# Design review: a nanobody against a CENP-V/GFA domain protein

## The starting design

The starting design was a 117-residue nanobody (VHH) modelled against a CENP-V/GFA domain-containing protein from Gammaproteobacteria. All structures here were computed, and every verdict on binding is a prediction drawn from the modelled interface, not a measurement. Residues are numbered sequentially along each chain, not by an antibody scheme.

Target sequence: MHHFGKCLCGAVRYQISGPITDVIYCHCSQCKKQSGSAFMAFGSVKHTALQISGADSLQSYCASENAERKFCRNCGSTLFWQHCGNYGKTYSCFALGTLDTEFKPQDWQHYYTDDKASWFEIQDGHRQYGTEP

Starting nanobody: DVQLVESGGGVVQPGGSLRLSCVASGYTVNQMAVGWYRQAPGKEREKVAHIFPPGFEGYADSAKGRFTISRDESKNTVYLQMNSLRPEDTAAYYCRAEPKTTYGSYWGQGTLVTVSS

Predicted complex (target, then binder):
Amino acid sequence: MHHFGKCLCGAVRYQISGPITDVIYCHCSQCKKQSGSAFMAFGSVKHTALQISGADSLQSYCASENAERKFCRNCGSTLFWQHCGNYGKTYSCFALGTLDTEFKPQDWQHYYTDDKASWFEIQDGHRQYGTEP
Amino acid sequence: DVQLVESGGGVVQPGGSLRLSCVASGYTVNQMAVGWYRQAPGKEREKVAHIFPPGFEGYADSAKGRFTISRDESKNTVYLQMNSLRPEDTAAYYCRAEPKTTYGSYWGQGTLVTVSS
């Protein structure tokens, strides 16, 4: 299955030539600030399945040592989240909202729901992880 | 049901290292959120590190840069590598698992870590 996506202005474009896995709705404070939304929805693909055009228009921001957050320097679109540990050696994460092709995930999970926006309610019945006891 | 057995605790001098193991049974480790917690005498239990089912990890501020959580699916085990240990790290260490498909949580019985000169 092939997928295509791009930032708002089109300066950064990508193709995906493999399965999209690990669909996550992340409610952490960093993902909320980066997206400006109740959560950031992302999916994962193997590095070998992801081809990026216009990468010179990507800009990175490291809010922590855990990950590199990439966005278009021209239009500000959030595009990629790159884990700095073992997971990121194999997989790249990308913002699902930047897909131009149809994608129907069969499952997804909510992470960091202890940080969930006070004005948003999760009602989809999918697994939630709070991060605190 | 899920059962968790911690090991690898002991007595170590400041600046030393230990690797804790949490062997899981009843569920595969890659299908659970797994965390390491600790409780020092007279203190509340606190999270030290966690790893989500896909492999995303996170750390408490007190652990960043010194501790590493990892797992080995073939041994159904989650590890906590603790380096540059300080007397303040002295505690009972527990692993906690939350399976992907249920909301229950499961705890091990703990392993004791003592950091003293």

The nanobody's CDR2 lay across a largely aromatic surface. Its Phe56 sat among target residues including Ile24, Trp81, His83, Tyr87 and Tyr111, while its Phe52 rested against target Tyr111, Tyr112, Tyr129 and Thr131.

CDR3 met the target's C-terminal tail, which runs from His126 to Pro133, and binder Glu98 formed a salt bridge with target Arg127. Ala33 in CDR1 and the framework residues Tyr37 and Lys47 also touched this tail.

## The CDR loops and the target's tail

Round 1 changed glycine 55 to isoleucine, threonine 102 to valine and tyrosine 103 to leucine. The variant was predicted to bind the target far worse. Gly55 in CDR2 had only grazed target His83 and Tyr87. In CDR3, Thr102 had made a backbone hydrogen bond to target Arg127, and Tyr103 had bonded to the backbone of target His126 and Gln128. Leucine cannot replace a hydroxyl, and isoleucine restricts the backbone far more than glycine, but the variant had no reliable pose in which to check either explanation. The starting design remained the running best.

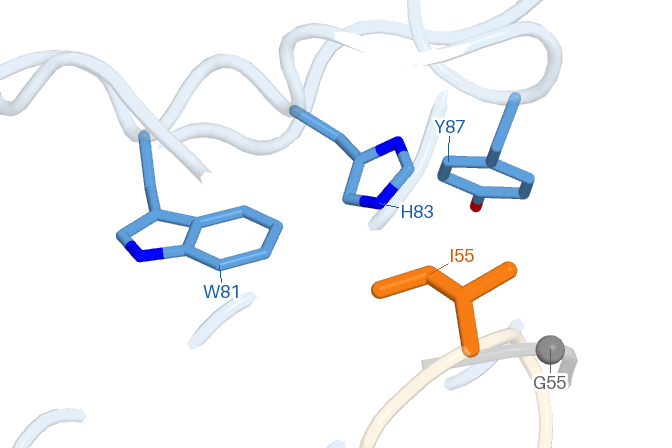
Glycine 55 to isoleucine near target Trp81, His83 and Tyr87, with the old side chain gray, the new one orange and target residues blue. In every panel, a dashed line is a polar contact in that particular model; the text goes by what most predictions agree on, which may be fewer bonds.

Round 2 changed alanine 33 to leucine, arginine 96 to tyrosine and tyrosine 103 to tryptophan. Binding-wise, the model rated this variant as improved. Leu33 lay against target Tyr129, as alanine had, and binder His50 picked up a contact with target Thr131. Neither Tyr96 nor Trp103 in CDR3 held a steady contact, so the hydrogen bonds of Tyr103 were simply gone. Leucine may have covered the target's ring better, but the contacts did not clearly explain the gain. All three mutations were carried forward.

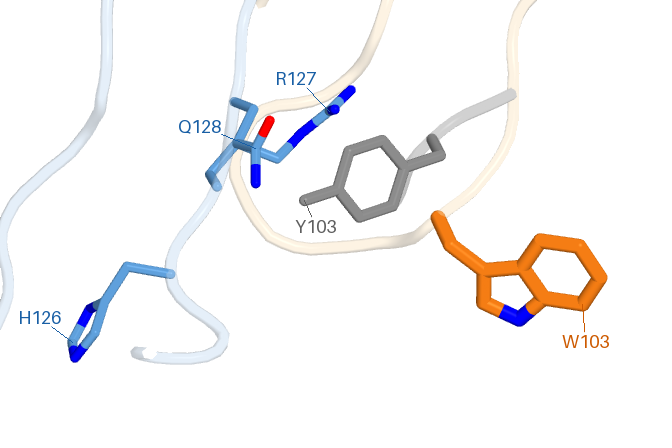
Tyrosine 103 to tryptophan, shown with target His126, Arg127 and Gln128.

## CDR2 and the aromatic surface

Round 3 changed phenylalanine 56 to leucine, glutamate 57 to glutamine and glutamate 98 to isoleucine. With these introduced, the complex was predicted to be weaker. Leu56 still touched target Trp81, His83 and Tyr87 but no longer reached Ile24 or Tyr111, suggesting that it underfilled the site. Gln57 kept a hydrogen bond to target His83, now through its backbone. Ile98 stayed against target Tyr129 but could not form the salt bridge to Arg127. Either loss could have mattered, and the variant was set aside.

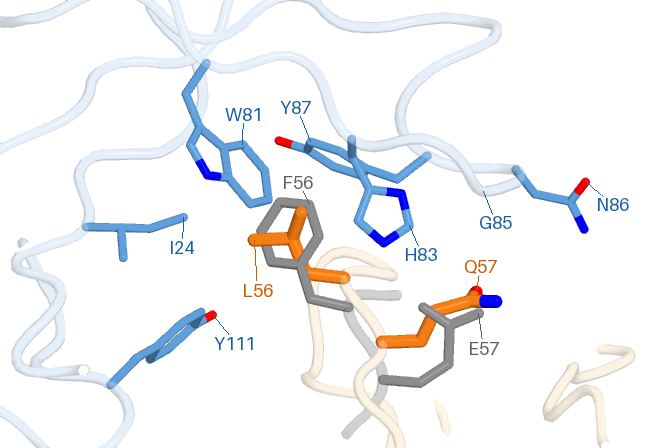
Phenylalanine 56 to leucine and glutamate 57 to glutamine, with target residues including Ile24, Trp81, His83, Tyr87 and Tyr111.

Round 4 changed phenylalanine 52 to tyrosine, phenylalanine 56 to leucine and glutamate 57 to isoleucine. According to the structural model, these mutations greatly decreased binding. No dependable pose emerged, so only the old contacts offered clues. A hydroxyl at position 52 might have been crowded by target Tyr111, Tyr112 and Tyr129, leucine again removed the ring at 56, and isoleucine had no polar group to offer target His83. None of the three was kept.

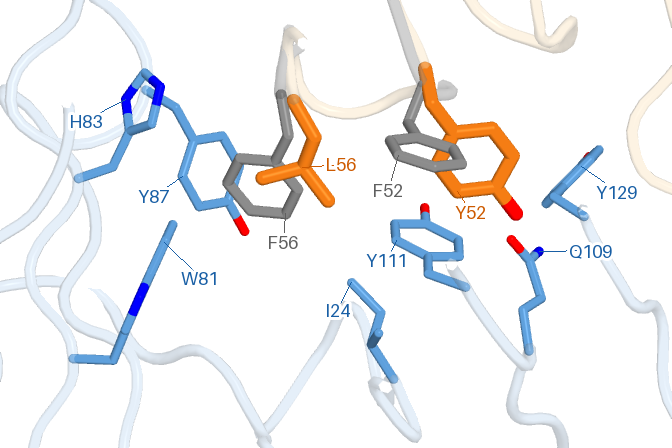
Phenylalanine 52 to tyrosine and phenylalanine 56 to leucine, laid onto the earlier design's pose beside target residues including Trp81, His83, Tyr111 and Tyr129.

Round 5 changed only proline 54 to phenylalanine. When this was introduced into the running best, predicted binding was weakened. Pro54 had touched target Asp22 and Tyr87, whereas the phenylalanine left Tyr87 and spread over Asp22, Ile24, Gln109 and Tyr111. Elsewhere, binder His50 lost target Thr131, and binder Glu57 traded its hydrogen bond to target His83 for one to the backbone of Asn86. The wider reach apparently did not make up for these rearrangements, and the running best kept its proline.

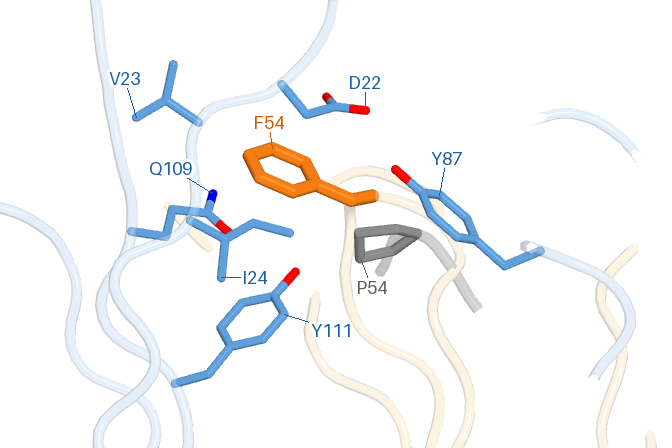
Proline 54 to phenylalanine, with target Asp22, Val23, Ile24, Tyr87, Gln109 and Tyr111.

## Both sides of the interface

Round 6 changed proline 53 to serine, glutamate 57 to lysine and glutamate 98 to arginine. The resulting nanobody was expected to bind much worse. It adopted a different pose, in which Ser53 lacked the proline's contact with target Tyr129 and Lys57 merely brushed target Glu65. Arg98 paired with target Glu68 and bonded to the backbone of Gln82 and His83, away from the tail. Reversing two charges, one of them opposite target Arg127, plausibly disfavored the original arrangement. The variant was dropped.

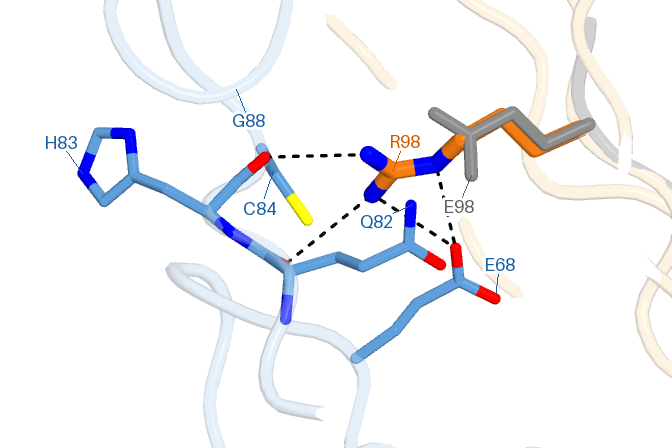
Glutamate 98 to arginine near target Glu68, Gln82 and His83, with the old binder laid onto the new pose.

Round 7 changed phenylalanine 56 to leucine, glutamate 57 to leucine and glycine 104 to asparagine. In terms of predicted binding, the variant was severely impaired. The model could not place it with confidence. Gly104 in CDR3 had hardly touched target Arg127, while the CDR2 mutations removed both the ring among the target's aromatics and the polar partner of its His83. The resemblance to round 4 cast suspicion on positions 56 and 57 without separating them. The round 2 design remained the running best.

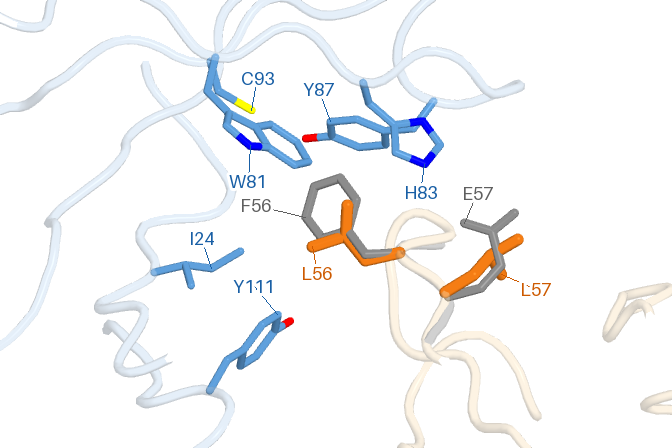
Phenylalanine 56 to leucine and glutamate 57 to leucine, laid onto the earlier design's pose with target residues including Ile24, Trp81, His83 and Tyr87.

Round 8 changed proline 54 to phenylalanine, tyrosine 96 back to arginine and lysine 100 to aspartate. With these in place, the modelled complex was tighter. The pose shifted, and Phe54 lay against target Asp22, Ile24 and Gln109 while its backbone bonded to Tyr111. Asp100 gave up the lysine's contact with target Gln109 and bonded to the backbone of Gln128. Arg96 only skimmed target Thr131 and Glu132, and binder Glu98 lost its salt bridge.

An acid may have suited the neighborhood of target Arg127 better than lysine did. Since Phe54 alone had been unfavorable in round 5, the gain appeared to depend on one or both CDR3 mutations. This variant became the running best.

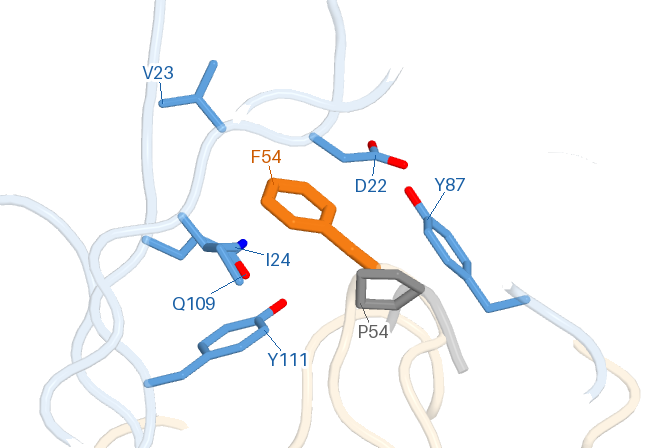
Proline 54 to phenylalanine, shown against target residues including Asp22, Ile24, Gln109 and Tyr111.

Round 9 changed phenylalanine 54 to leucine, glycine 55 to methionine and aspartate 100 to asparagine. The structural model indicated a large decrease in binding. Leu54 retained target Asp22 and Ile24 but lost Gln109 and the backbone bond to Tyr111. Met55 made only glancing contact with target Asn86 and Tyr87. The neutral Asn100 bonded through its backbone to target Arg127, in place of aspartate's bond to Gln128. Binder Glu98 regained its salt bridge, which evidently did not offset the other changes, and the variant was discarded.

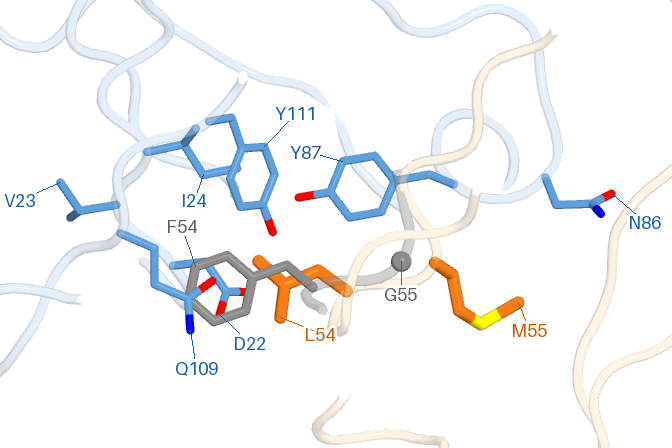
Phenylalanine 54 to leucine and glycine 55 to methionine, with target residues including Asp22, Ile24, Asn86, Tyr87 and Tyr111.

## Beside target Tyr129 and Tyr111

Round 10 changed glutamate 98 to alanine. Introduced into the running best, this mutation greatly improved predicted binding. Glu98 had been bonding to the backbone of target Gly130, whereas alanine only lightly touched Tyr129. New contacts appeared elsewhere: binder Lys47 hydrogen-bonded to target Thr131, and binder Pro53 reached target Gln109, although binder Phe56 lost target Ile24 and Cys93. Without its salt bridge, the glutamate may have cost more to strip of water than it returned, and a small side chain may have let the tail settle. Ala98 was carried forward.

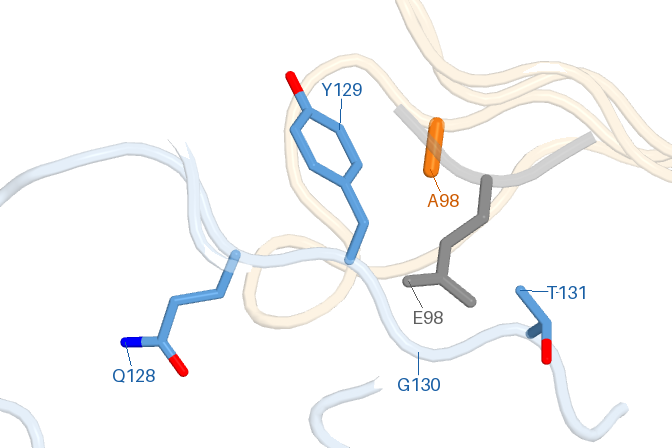
Glutamate 98 to alanine beside target Gln128, Tyr129, Gly130 and Thr131.

Round 11 changed proline 53 to leucine. This variant was predicted to bind the target far worse. Pro53 had nestled against target Gln109, Tyr111 and Tyr129, and leucine lost the contact with Tyr111. Next door, binder Phe54 lost its backbone bond to the same tyrosine, and binder Phe56 lost target Phe42. The proline ring probably both fitted this spot and held CDR2 in shape, so it stayed.

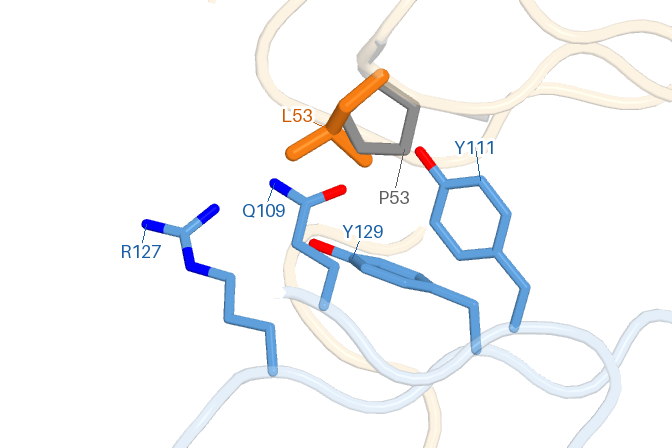
Proline 53 to leucine, with target Gln109, Tyr111, Arg127 and Tyr129.

Round 12 changed phenylalanine 54 to isoleucine. Binding-wise, the prediction was essentially unchanged. Ile54 kept target Asp22 and Ile24, along with the backbone bond to Tyr111, and exchanged Gln109 for packing against Tyr87 and Tyr111. In this pose, an aromatic ring therefore seemed unnecessary at position 54. The running best retained Phe54.

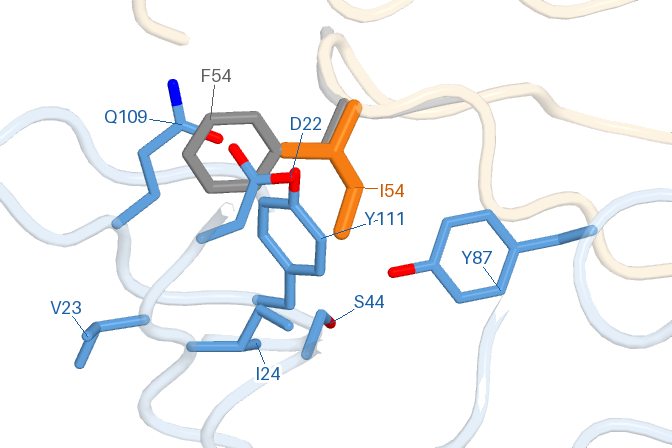
Phenylalanine 54 to isoleucine among target residues including Asp22, Ile24, Tyr87, Gln109 and Tyr111.

## CDR1 and the tail

Round 13 changed leucine 33 to tyrosine, phenylalanine 52 to methionine and alanine 98 back to glutamate. With these introduced, the complex was computed to be much weaker. Both Tyr33 and Met52 lost their predecessors' contact with target Tyr129. Glu98 lay against that ring and bonded to the backbone of target Gly130 and Thr131, while binder Tyr37 and Lys47 lost their hydrogen bonds to Thr131. The returning glutamate undid the mutation favored in round 10, so the other two could not be judged separately. Nothing was carried forward.

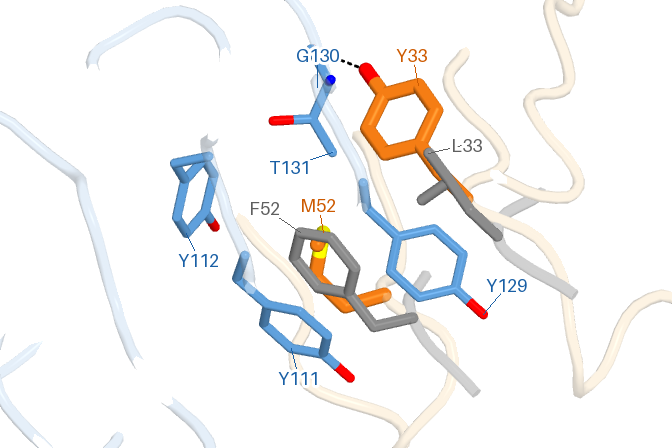
Phenylalanine 52 to methionine and leucine 33 to tyrosine, with target Tyr111, Tyr112, Tyr129, Gly130 and Thr131.

Round 14 changed leucine 33 to valine, glycine 55 to aspartate and aspartate 100 to proline. According to the model, binding fell sharply, and no trustworthy pose was found. Leu33 had covered target Tyr129 and Thr131, which the shorter valine might not reach. Proline could not reproduce the side-chain chemistry of Asp100, which had lain against target Arg127 and bonded to the backbone of Gln128. Aspartate at 55 added charge where glycine had just brushed target Tyr87. Any of these could have contributed, and the running best stood.

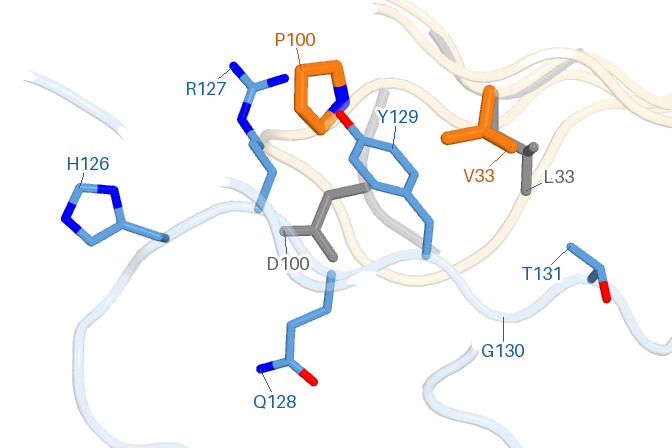
Aspartate 100 to proline and leucine 33 to valine, laid onto the earlier design's pose along target His126 to Thr131.

Round 15 changed leucine 33 to threonine. When this entered the running best, predicted binding was greatly weakened. Leucine had pressed against target Tyr129 and Thr131, but threonine scarcely reached Tyr129 and Gly130. Binder Arg96 also lost its hydrogen bonds to the backbone of target Gly130 and Thr131. The shorter, more polar side chain seemed to leave the tail poorly supported, and Leu33 was retained.

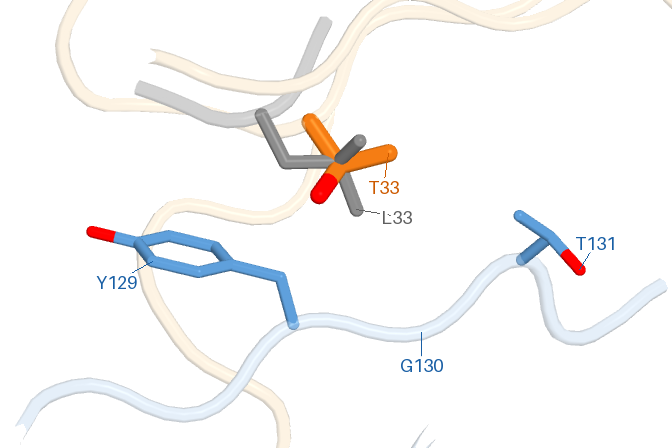
Leucine 33 to threonine beside target Tyr129, Gly130 and Thr131.

## What this target wants

The best design overall came from round 10. It differed from the start by Leu33, Phe54, Ala98, Asp100 and Trp103, and it was predicted to bind far better, with a confidently modelled interface.

Final nanobody: DVQLVESGGGVVQPGGSLRLSCVASGYTVNQMLVGWYRQAPGKEREKVAHIFPFGFEGYADSAKGRFTISRDESKNTVYLQMNSLRPEDTAAYYCRAAPDTTWGSYWGQGTLVTVSS

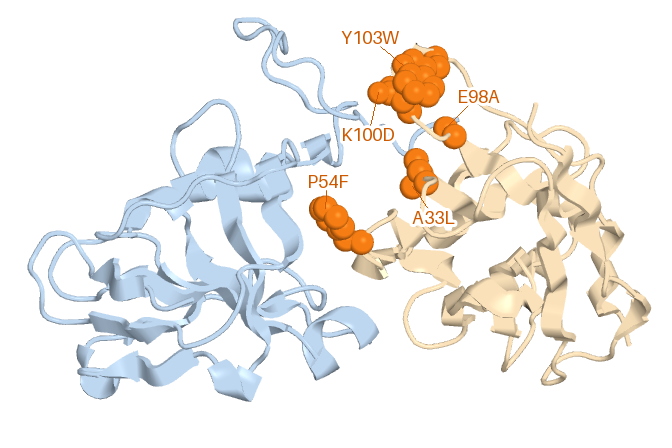
The whole final complex, with the target pale blue, the binder pale orange and side chains that differ from the start shown as orange spheres.

Along the target's tail, the predictions favored leucine at binder position 33, covering target Tyr129 and Thr131, and a small, neutral alanine at 98. Binder Tyr37, Lys47, Arg96, Pro99, Asp100 and Thr101 supplied hydrogen bonds to the tail, largely to its backbone. Trp103 ended up against target Arg127, although neither it nor Asp100 was tested alone.

On the aromatic surface, the predictions favored a rigid proline at binder position 53. Position 54 accepted either phenylalanine or isoleucine in the final pose, each with a backbone bond to target Tyr111. The best design also kept phenylalanines at 52 and 56, glycine at 55 and a polar Glu57 beside target His83. Every variant that replaced one of these was predicted to bind worse, but always alongside other mutations.

The clearest things to avoid, on these predictions, were threonine at 33, leucine at 53 and a glutamate at 98 left without its salt bridge. Preserving that bridge to target Arg127 appeared less important than close nonpolar packing around target Tyr111 and Tyr129, supported by hydrogen bonds along the tail.